The target is acetyl-CoA synthetase, or possibly one domain of it; enzymes of this name make acetyl-CoA, a central metabolite. The binder is an antibody Fv, a heavy and a light variable domain. Every structure and every outcome here is computed, and none has been tested at the bench.

Target: MTAIKKAYPDAKIEGVSVQQMARPGVEVIIGMSKDAQFGPVIMFGLGGILVEILKDVSFRIVPLEKRDAREMIKEIKGYPVLEGYRGQEAVDIKNLEELILKVSAFVERHPEIDELDLNPVFAYSDGATAVDARVILGEE

Starting design, heavy then light: VH: QVQLVQSGAEVKKPGASVKVSCKASGYTFTDLAIHWVRQAPGQGLEYMGWIYPKNGASNYAQKFQGRVTMTRDTSISTVYMEVRRLRSDDTAVYYCATGRFFLSVWGQGTLVTVSS VL: DIVMTQSPSSLSASVGDRVTITCRASQNIGESLHWYQHEPGKAPKLLIYAARFVKGGVTSRFSGSGSGTDFTLTISTLQPEDFATYYCLQLYSLPYTFGGGTKVDIK

The predicted pose of the binder on its target:
């Protein structure tokens, strides 16, 4: 069975405990929901009020190409936060693109997944770490 | 499974207050904002405002400013929406709704009837 | 506030008909437009999100299109369970606003 099913419960416990306490980064959310017509759709936004209240979210149909990942990140209104707004170091955008592409490939290979929610994902100038993940499987 | 369960129907007189509860389950309560929407008889859906349980912040559409208060109790995963100085045109079904990316999960609705 | 103008306000249709409902925003809202089905006595149900994506579990008879200011909900082959009121909702800026609704009645 895939690493995502087995890893998420364990990684969630260890990731949340260690990484949240040690180093805050820019919080992002990467999600997937299935569309009845288009199949899996990837969703991206900044954490906190930007997604939860203001719904500043971008969407792309799986499978994503590199251009899709780049454009969906730049499309959100909150994009300046990722560029190092207010004295923060710029997030490694290319690393974030690669993470989104890995999620796209993963959900494409696992059609049994109905929903995926990576929140928070902490993005840094030198990488990104998913702290919590929720996966919902479809009916057999 | 994310679920919102609301308190039961209420009948109030003009000038009174009503406090509707919305209990969340199936997720970490502080992770999602909760939005309130109402529908008066024969009318469409009307957005009222939001509360963010993580910090208790709230915001109201201008029509409701000064009459509506939203609060939360994180110990029981519940938000409350109170409408003060009720008028007959506050008669409506009141819904709470939530969701990460859009308003996908709704409470069952609470009918508030304001009559003399 | 962003005004959402839905048309028609009501329509009558037969089972099997193709139904088209429109929603116009008073300003550019990108694709931040969502469609709900609402039956009396029930909570609103999300059908279409981000203008064109069909929510999981919703029948493929429903489709959405549009961006900017003009949006369309289409029911390709109307079924008995589709007689309801339909609302668009913009999530582009607060306060969020619904269209006035479109009641779809049996002919």
């Amino acid at each position: 069975m895939t690493a995502i099913k087995k890893a998420y419960p364990d990684a969630k416990i260890e990731g949340v405990s260690v990484q949240q306490m040690a180093r805050p980064g820019v919080e992002v959310i990467i999600g997937m929901s299935k569309d009845a017509q288009f199949g899996p759709v990837i969703m991206f936004g900044l954490g906190g009020i930007l997604v939860e209240i203001l719904k500043d979210v971008s969407f792309r149909i799986v499978p994503l190409e590199k251009r899709d990942a780049r454009e969906m990140i730049k499309e959100i209104k909150g994009y300046p936060v990722l560029e190092g707004y207010r004295g923060q170091e710029a997030v490694d955008i290319k690393n974030l693109e690669e993470l989104i592409l890995k999620v796209s490939a993963f959900v494409e290979r696992h059609p049994e997944i109905d929903e995926l929610d990576l929140n928070p994902v902490f993005a840094y100038s030198d990488g990104a770490t998913a702290v919590d993940a929720r996966v919902i499987l479809g009916e057999e | 499974q994310v679920q919102l369960v609301q308190s039961g129907a209420e009948v109030k007189k003009p000038g009174a207050s009503v406090k509707v509860s919305c209990k969340a389950s199936g997720y970490t309560f502080t992770d999602l904002a909760i939005h309130w929407v109402r529908q008066a008889p024969g009318q469409g859906l009307e957005y009222m405002g939001w509360i963010y349980p993580k910090n208790g912040a709230s915001n109201y559409a201008q029509k409701f400013q000064g009459r509506v208060t939203m609060t939360r109790d994180t110990s029981i995963s519940t938000v409350y929406m109170e409408v003060r100085r009720l008028r007959s045109d506050d008669t409506a079904v009141y819904y709470c709704a939530t969701g990460r990316f859009f308003l996908s999960v709704w409470g069952q609705g609470t009918l508030v009837t304001v009559s003399s | 506030d962003i005004v959402m103008t839905q048309s028609p306000s009501s329509l009558s249709a037969s089972v099997g008909d193709r139904v088209t409902i429109t929603c116009r925003a008073s300003q550019n809202i990108g694709e931040s437009l969502h469609w709900y089905q609402h039956e009396p006595g029930k909570a609103p149900k999300l059908l279409i999100y981000a203008a064109r994506f069909v929510k999981g579990g919703v029948t493929s008879r429903f489709s959405g299109s549009g961006s900017g200011t003009d949006f369309t909900l289409t029911i390709s082959t109307l079924q008995p369970e589709d007689f309801a009121t339909y609302y668009c909702l913009q999530l582009y800026s607060l306060p969020y606003t619904f269209g006035g609704g479109t009641k779809v009645d049996i002919k």

Residues are numbered sequentially along each chain. The target site centers on greasy strands (Ile29, Met43, Phe44, Phe59, Ile61) beside a helix carrying Val51, Glu52, Ile53 and Leu54. Charged residues, including Lys55, Lys77 and Asp117, ring this surface.

In the starting model, heavy Phe101 sits among the target's Ile29, Met43, Val51 and Val57, while heavy Arg100 pairs with the acids Glu52 and Asp117. Heavy Trp50 and Tyr52 cover the helix. Light Phe53 lies over Phe59 and Ile61, and light Tyr96 hydrogen-bonds to the backbone of Ile53 and Leu54.

## Heavy Gly99, light Val54, light Tyr96

How would you classify the mutant with arginine in place of heavy Gly99, threonine in place of light Val54 and phenylalanine in place of light Tyr96: affinity-enhancing, affinity-reducing or neutral? Predicted neutral, so the working design stands. Heavy Arg99 gains a salt bridge with the target's Glu115, light Thr54 keeps its predecessor's contacts, and light Phe96 loses the side-chain hydrogen bond but packs against Leu54 and Lys55. Perhaps gain and loss cancel; the trio can't say.

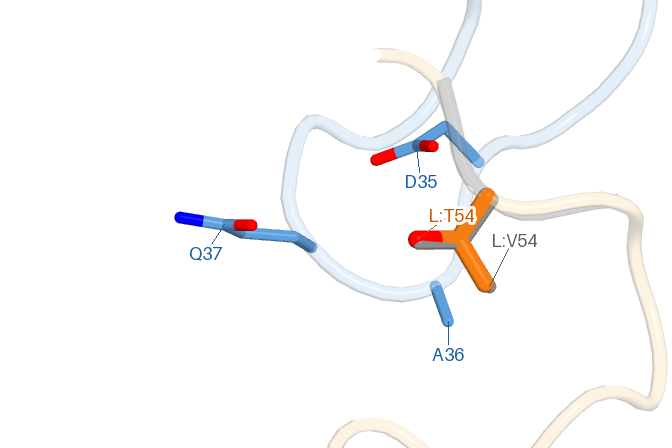
Threonine in place of light Val54 (orange over gray), near the target's Asp35, Ala36 and Gln37 (blue). The close-ups each come from a single predicted structure, whose polar contacts are dashed; some don't hold up in repeat predictions, and the text doesn't count them.

## Heavy Asp31, Leu32 and Phe102

True or false: tyrosine in place of heavy Asp31, phenylalanine in place of heavy Leu32 and arginine in place of heavy Phe102 together boost affinity? False; predicted affinity falls a long way, and the working design stays. Asp31 and Leu32 only grazed the target's Glu52, while Phe102 packed on Met43. The model finds no dependable placement for the mutant, so there are no new contacts to read. Putting a charge where an aromatic ring met a greasy residue may be part of the trouble, but the three replacements aren't separated.

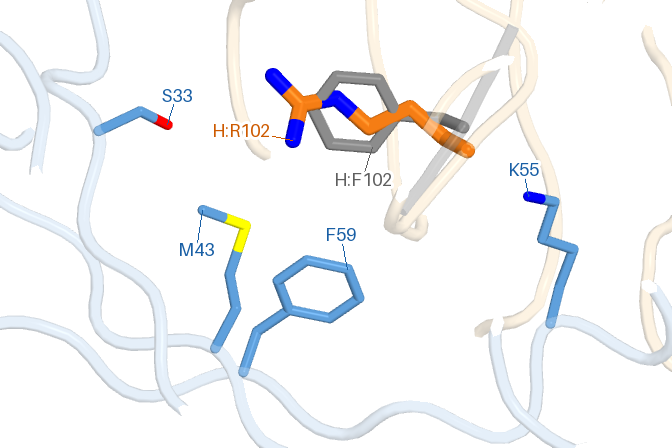
Arginine in place of heavy Phe102, near the target's Ser33, Met43, Lys55 and Phe59.

## Light Phe53

What's the verdict on leucine in place of light Phe53, in the second light-chain loop? Neutral: predicted binding is about the same, and the working design keeps its phenylalanine. Leucine still packs on the target's Phe38, Val41, Phe59 and Ile61, giving up only Asp35. This patch seems to want a greasy side chain, not necessarily a ring.

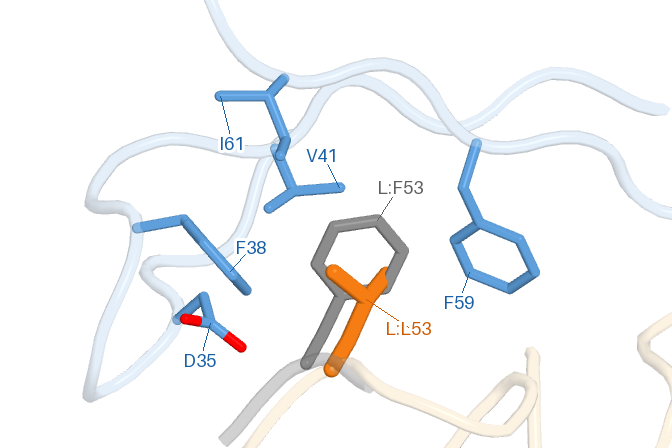
Leucine in place of light Phe53, near the target's Asp35, Phe38, Val41, Phe59 and Ile61.

## Heavy Phe101, first replacement

Suppose someone swapped in isoleucine for heavy Phe101, in the third heavy-chain loop. Would that be an upgrade? No, a large predicted downgrade, and the working design is unchanged. The phenylalanine touched the target's Ile29, Gly31, Met43, Val51 and Val57; with isoleucine, the model no longer settles on a trustworthy pose. Isoleucine is just as greasy but smaller and not aromatic, so it probably fills this pocket poorly.

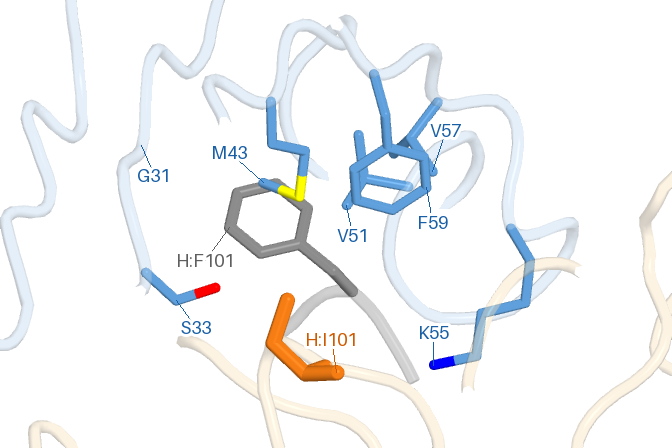
Isoleucine in place of heavy Phe101, near the target's Gly31, Ser33, Met43, Val51, Lys55, Val57 and Phe59.

## Heavy Phe101, second replacement

What does tryptophan in place of heavy Phe101 do to binding? Improvement, by prediction, and this mutant becomes the working design. Tryptophan keeps the target's Ile29, Met43, Val51 and Val57, and trades Gly31 for Phe44. A larger aromatic surface likely suits this greasy pocket better.

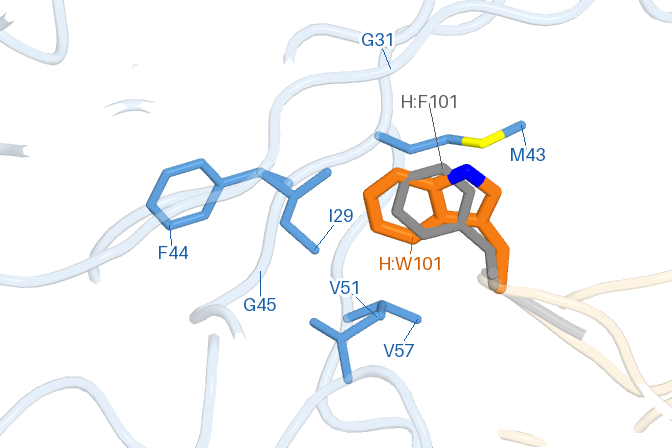
Tryptophan in place of heavy Phe101, near the target's Ile29, Gly31, Met43, Phe44, Gly45, Val51 and Val57.

## Heavy Phe102, light Glu31, light Phe53

Does binding rise with tyrosine in place of heavy Phe102, asparagine in place of light Glu31 and leucine in place of light Phe53? It does, the model predicts, and all three carry forward. Heavy Tyr102 packs on the target's Phe59, as Phe102 did in the working design. Light Asn31 just reaches Glu75, where the old glutamate had no steady contact, and light Leu53 drops only Asp35. Heavy Trp101 also gains Phe59. Removing a negative charge near Glu75 may help, but no single replacement earns the credit.

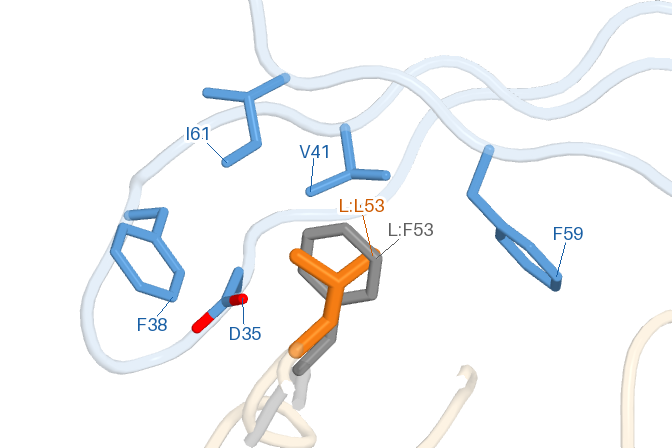
Leucine in place of light Phe53, near the target's Asp35, Phe38, Val41, Phe59 and Ile61.

## Heavy Arg100

Is glutamine in place of heavy Arg100 affinity-enhancing, affinity-reducing or neutral? Affinity-reducing, by prediction, so the arginine stays. It had salt bridges to the target's Glu52 and Asp117 and packed on Ile29 and Val51. Glutamine keeps only the hydrogen bond from its backbone to Lys55. Being uncharged, it can't replace those salt bridges, the likeliest reason for the loss.

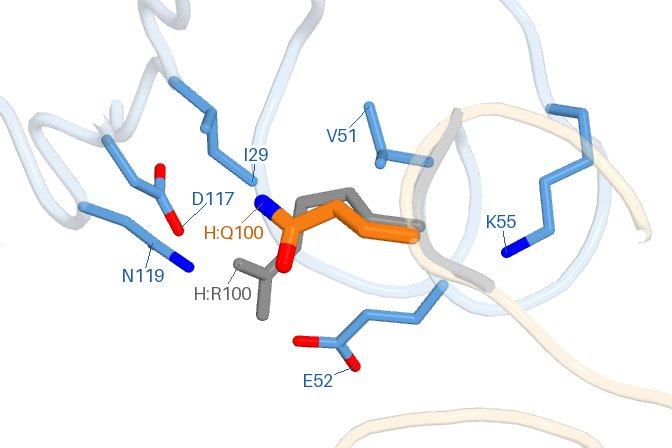
Glutamine in place of heavy Arg100, near the target's Ile29, Val51, Glu52, Lys55, Asp117 and Asn119.

## Heavy Trp50, light Arg52, light Ser93

True or false: arginine in place of heavy Trp50, glutamate in place of light Arg52 and alanine in place of light Ser93 would raise affinity? False; affinity is predicted to drop sharply, and the working design holds. Heavy Arg50 still packs on the target's Ile53, light Glu52 grazes Phe38, and light position 93 has no steady contact either way. The visible losses are elsewhere: heavy Arg100 leaves Glu52, heavy Trp101 leaves Val51, and light Tyr96 loses its bond to Leu54. The contacts don't show which replacement is to blame.

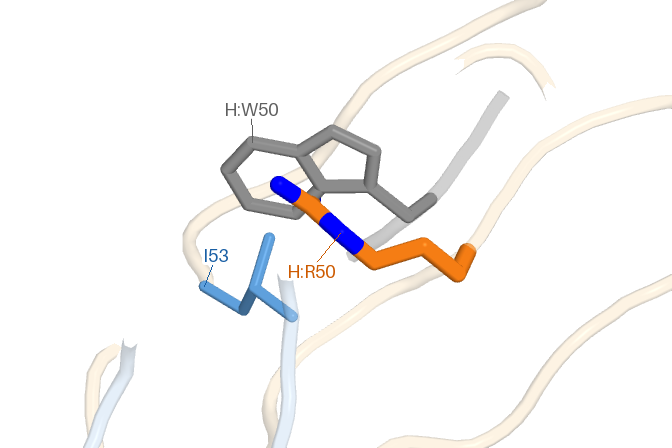
Arginine in place of heavy Trp50, near the target's Ile53.

## Light Asn31, Ala50 and Tyr92

What's the verdict on lysine in place of light Asn31, leucine in place of light Ala50 and alanine in place of light Tyr92? Unfavorable, with weaker predicted binding; none is kept. Light Lys31 and Leu50 both pack on the target's Phe59, but heavy Trp101, heavy Tyr102 and light Tyr49 all lose it. Light Ala92 keeps its backbone hydrogen bond to Lys77 without the packing. Crowding around Phe59 is a plausible cause, though the trio leaves it open.

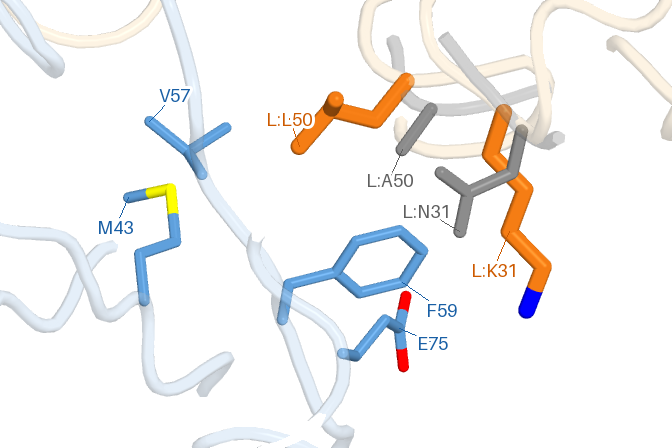
Leucine in place of light Ala50 and lysine in place of light Asn31, near the target's Met43, Val57, Phe59 and Glu75.

## Heavy Tyr102

Would serine in place of heavy Tyr102 be an upgrade? No, a predicted downgrade, and the tyrosine stays. It packed on the target's Phe59; serine makes no steady contact. Serine is probably too small to cover that ring.

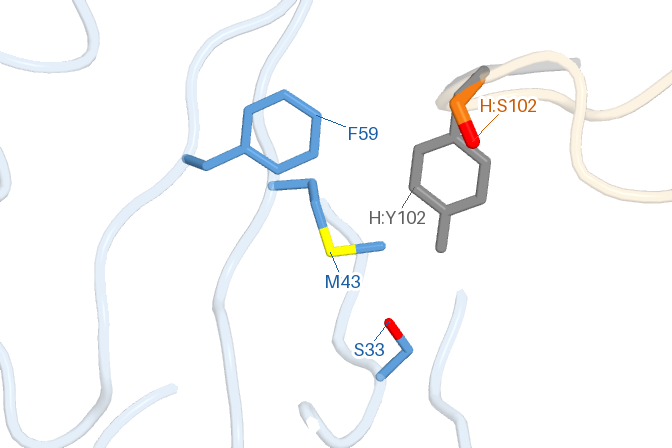
Serine in place of heavy Tyr102, near the target's Ser33, Met43 and Phe59.

## Heavy Leu103, light Val54, light Leu91

What follows from threonine in place of heavy Leu103, leucine in place of light Val54 and proline in place of light Leu91? Decline, the model expects, so the working design remains. Light Leu54 keeps a backbone hydrogen bond to the target's Asp35 but loses those to Ala36. Heavy Thr103 still grazes Lys55 and light Pro91 still packs on it, while light Tyr96 loses its bond to Leu54. Lost hydrogen bonds may explain the drop, but not which replacement caused it.

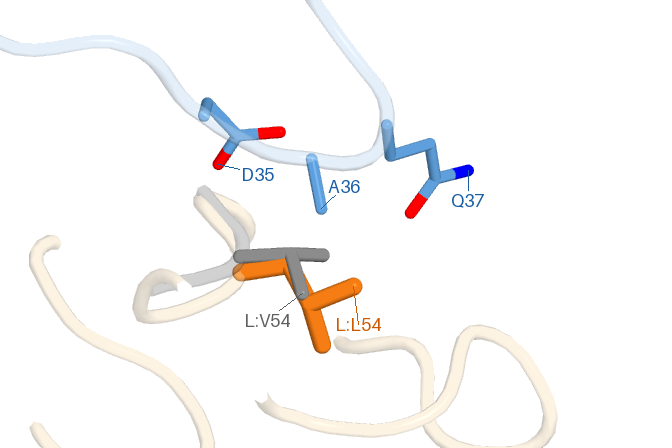
Leucine in place of light Val54, near the target's Asp35, Ala36 and Gln37.

## Heavy His35

Does phenylalanine in place of heavy His35, in the first heavy-chain loop, raise binding? It does, by prediction, and it joins the working design. The histidine only brushed the target's Glu52, Ile53 and Lys55; phenylalanine packs firmly on Ile53 and Lys55. A greasier ring likely suits Ile53 better.

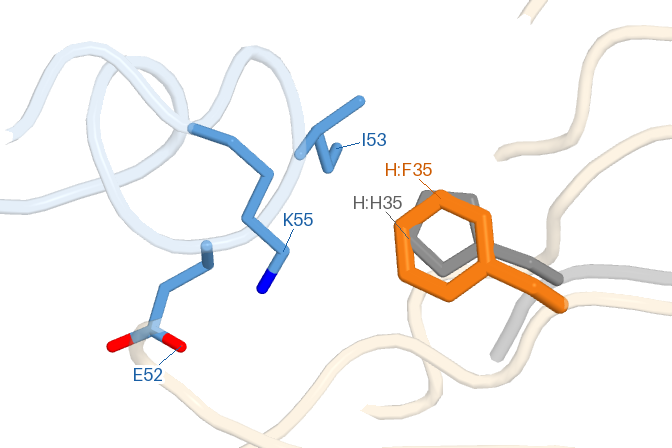
Phenylalanine in place of heavy His35, near the target's Glu52, Ile53 and Lys55.

## Heavy Leu32

How does arginine in place of heavy Leu32 classify? Neutral, the model says, and the leucine stays. Both side chains merely skim the target's Glu52. Arginine's opposite charge might be expected to help there, but heavy Arg100 stops packing on that same glutamate, which may offset any gain.

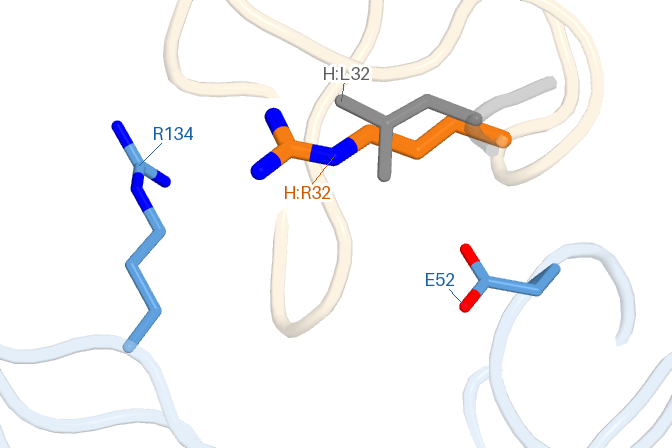
Arginine in place of heavy Leu32, near the target's Glu52 and Arg134.

## Heavy Trp101

True or false: valine in place of heavy Trp101 would boost affinity? False; predicted affinity falls steeply, and the tryptophan stays. Valine holds the target's Met43, Val57 and Phe59 but loses Ile29, Phe44 and Val51. It is greasy but probably too small for the space.

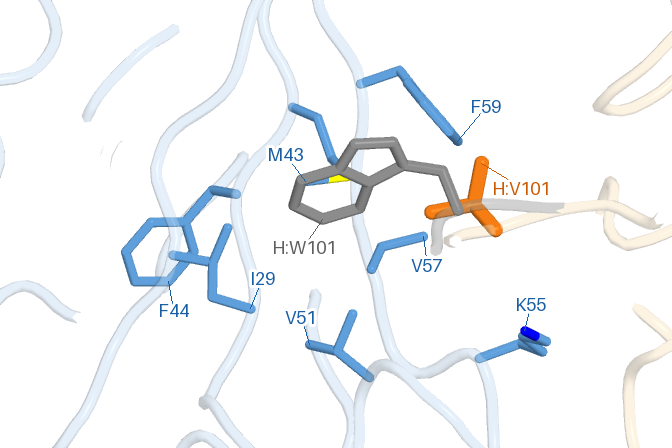
Valine in place of heavy Trp101, near the target's Ile29, Met43, Phe44, Val51, Lys55, Val57 and Phe59.

## Heavy Tyr102, light Tyr49, light Val54

What's the verdict on asparagine in place of heavy Tyr102, lysine in place of light Tyr49 and tyrosine in place of light Val54? Unfavorable: binding is predicted to weaken, and the working design is kept. The first two replacements give up packing on the target's Phe59. Light Tyr54 gains Asp35 and Phe38 but loses its backbone bonds to Ala36. Swapping two aromatics for polar side chains beside Phe59 probably hurts, though the shares can't be divided.

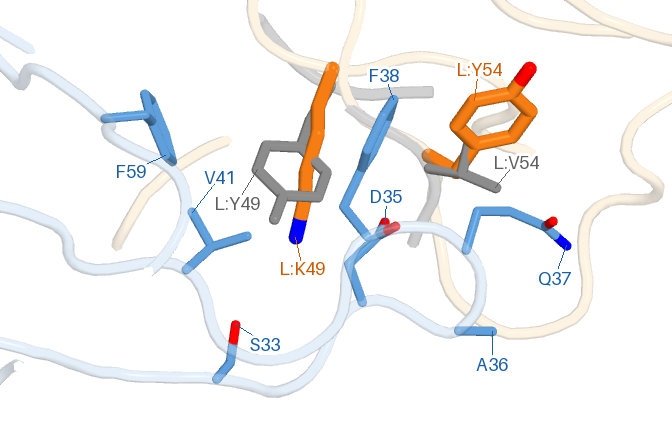
Tyrosine in place of light Val54 and lysine in place of light Tyr49, near the target's Ser33, Asp35, Ala36, Gln37, Phe38, Val41 and Phe59.

## Light Lys55, Leu91 and Leu94

Suppose someone swapped in tyrosine for light Lys55, arginine for light Leu91 and valine for light Leu94. An upgrade? No, a severe predicted downgrade; the working design stays. Light Leu91 packed on the target's Lys55 and light Leu94 on its Leu54, while light Lys55 just touched Ala36. The mutant has no reliable pose. Arginine facing the target's lysine sets like charges together, a possible factor among three.

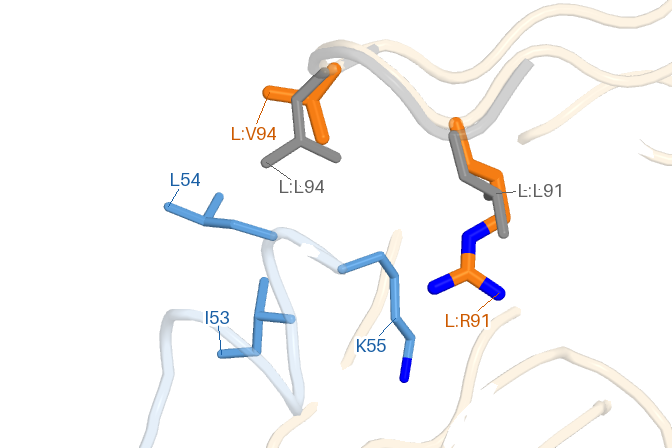
Arginine in place of light Leu91 and valine in place of light Leu94, laid onto the earlier design's pose, near the target's Ile53, Leu54 and Lys55.

## Where the design ends up

The best design overall is therefore the one with heavy Phe35, Trp101 and Tyr102 and light Asn31 and Leu53. It is predicted to bind far better than the start, with a confidently modeled interface.

Final design, heavy then light: VH: QVQLVQSGAEVKKPGASVKVSCKASGYTFTDLAIFWVRQAPGQGLEYMGWIYPKNGASNYAQKFQGRVTMTRDTSISTVYMEVRRLRSDDTAVYYCATGRWYLSVWGQGTLVTVSS VL: DIVMTQSPSSLSASVGDRVTITCRASQNIGNSLHWYQHEPGKAPKLLIYAARLVKGGVTSRFSGSGSGTDFTLTISTLQPEDFATYYCLQLYSLPYTFGGGTKVDIK

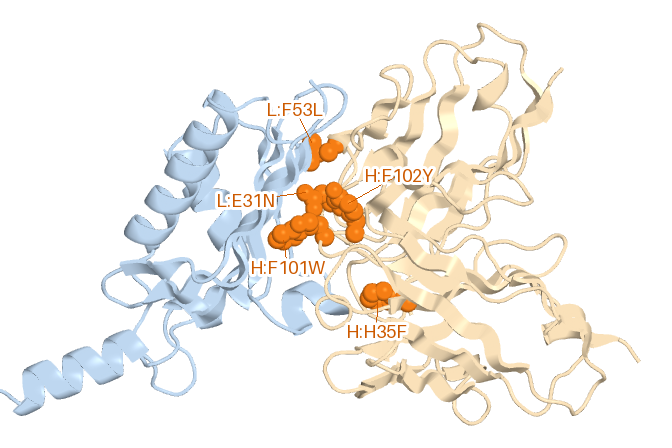
The whole final complex, target pale blue and binder pale orange, with the side chains that differ from the start as orange spheres.

## What this target wants from a binder

The predictions favor a large aromatic at heavy 101, buried among the target's strands: tryptophan beats phenylalanine, while isoleucine and valine both fail badly. Next door, heavy 100 wants arginine's positive charge for Glu52 and Asp117. Heavy 35 prefers phenylalanine to histidine against Ile53 and Lys55.

Around the target's Phe59, heavy 102 should stay aromatic. Serine alone weakens binding there, and the mutants carrying arginine or asparagine also do worse, though in company. Light 53 accepts phenylalanine or leucine about equally when tested alone.

Other lessons are softer, because edits came together. Light 54 works mainly through its backbone: threonine keeps those bonds in a neutral mutant, while leucine and tyrosine lose some in weaker ones. Keeping heavy Trp50 and light Leu91 and Leu94 looks prudent. Heavy 32, at the edge, tolerates arginine but gains nothing from it.

What to avoid, then, is a small side chain in the central pocket, a lost positive charge opposite the target's acids, and polar replacements beside Phe59.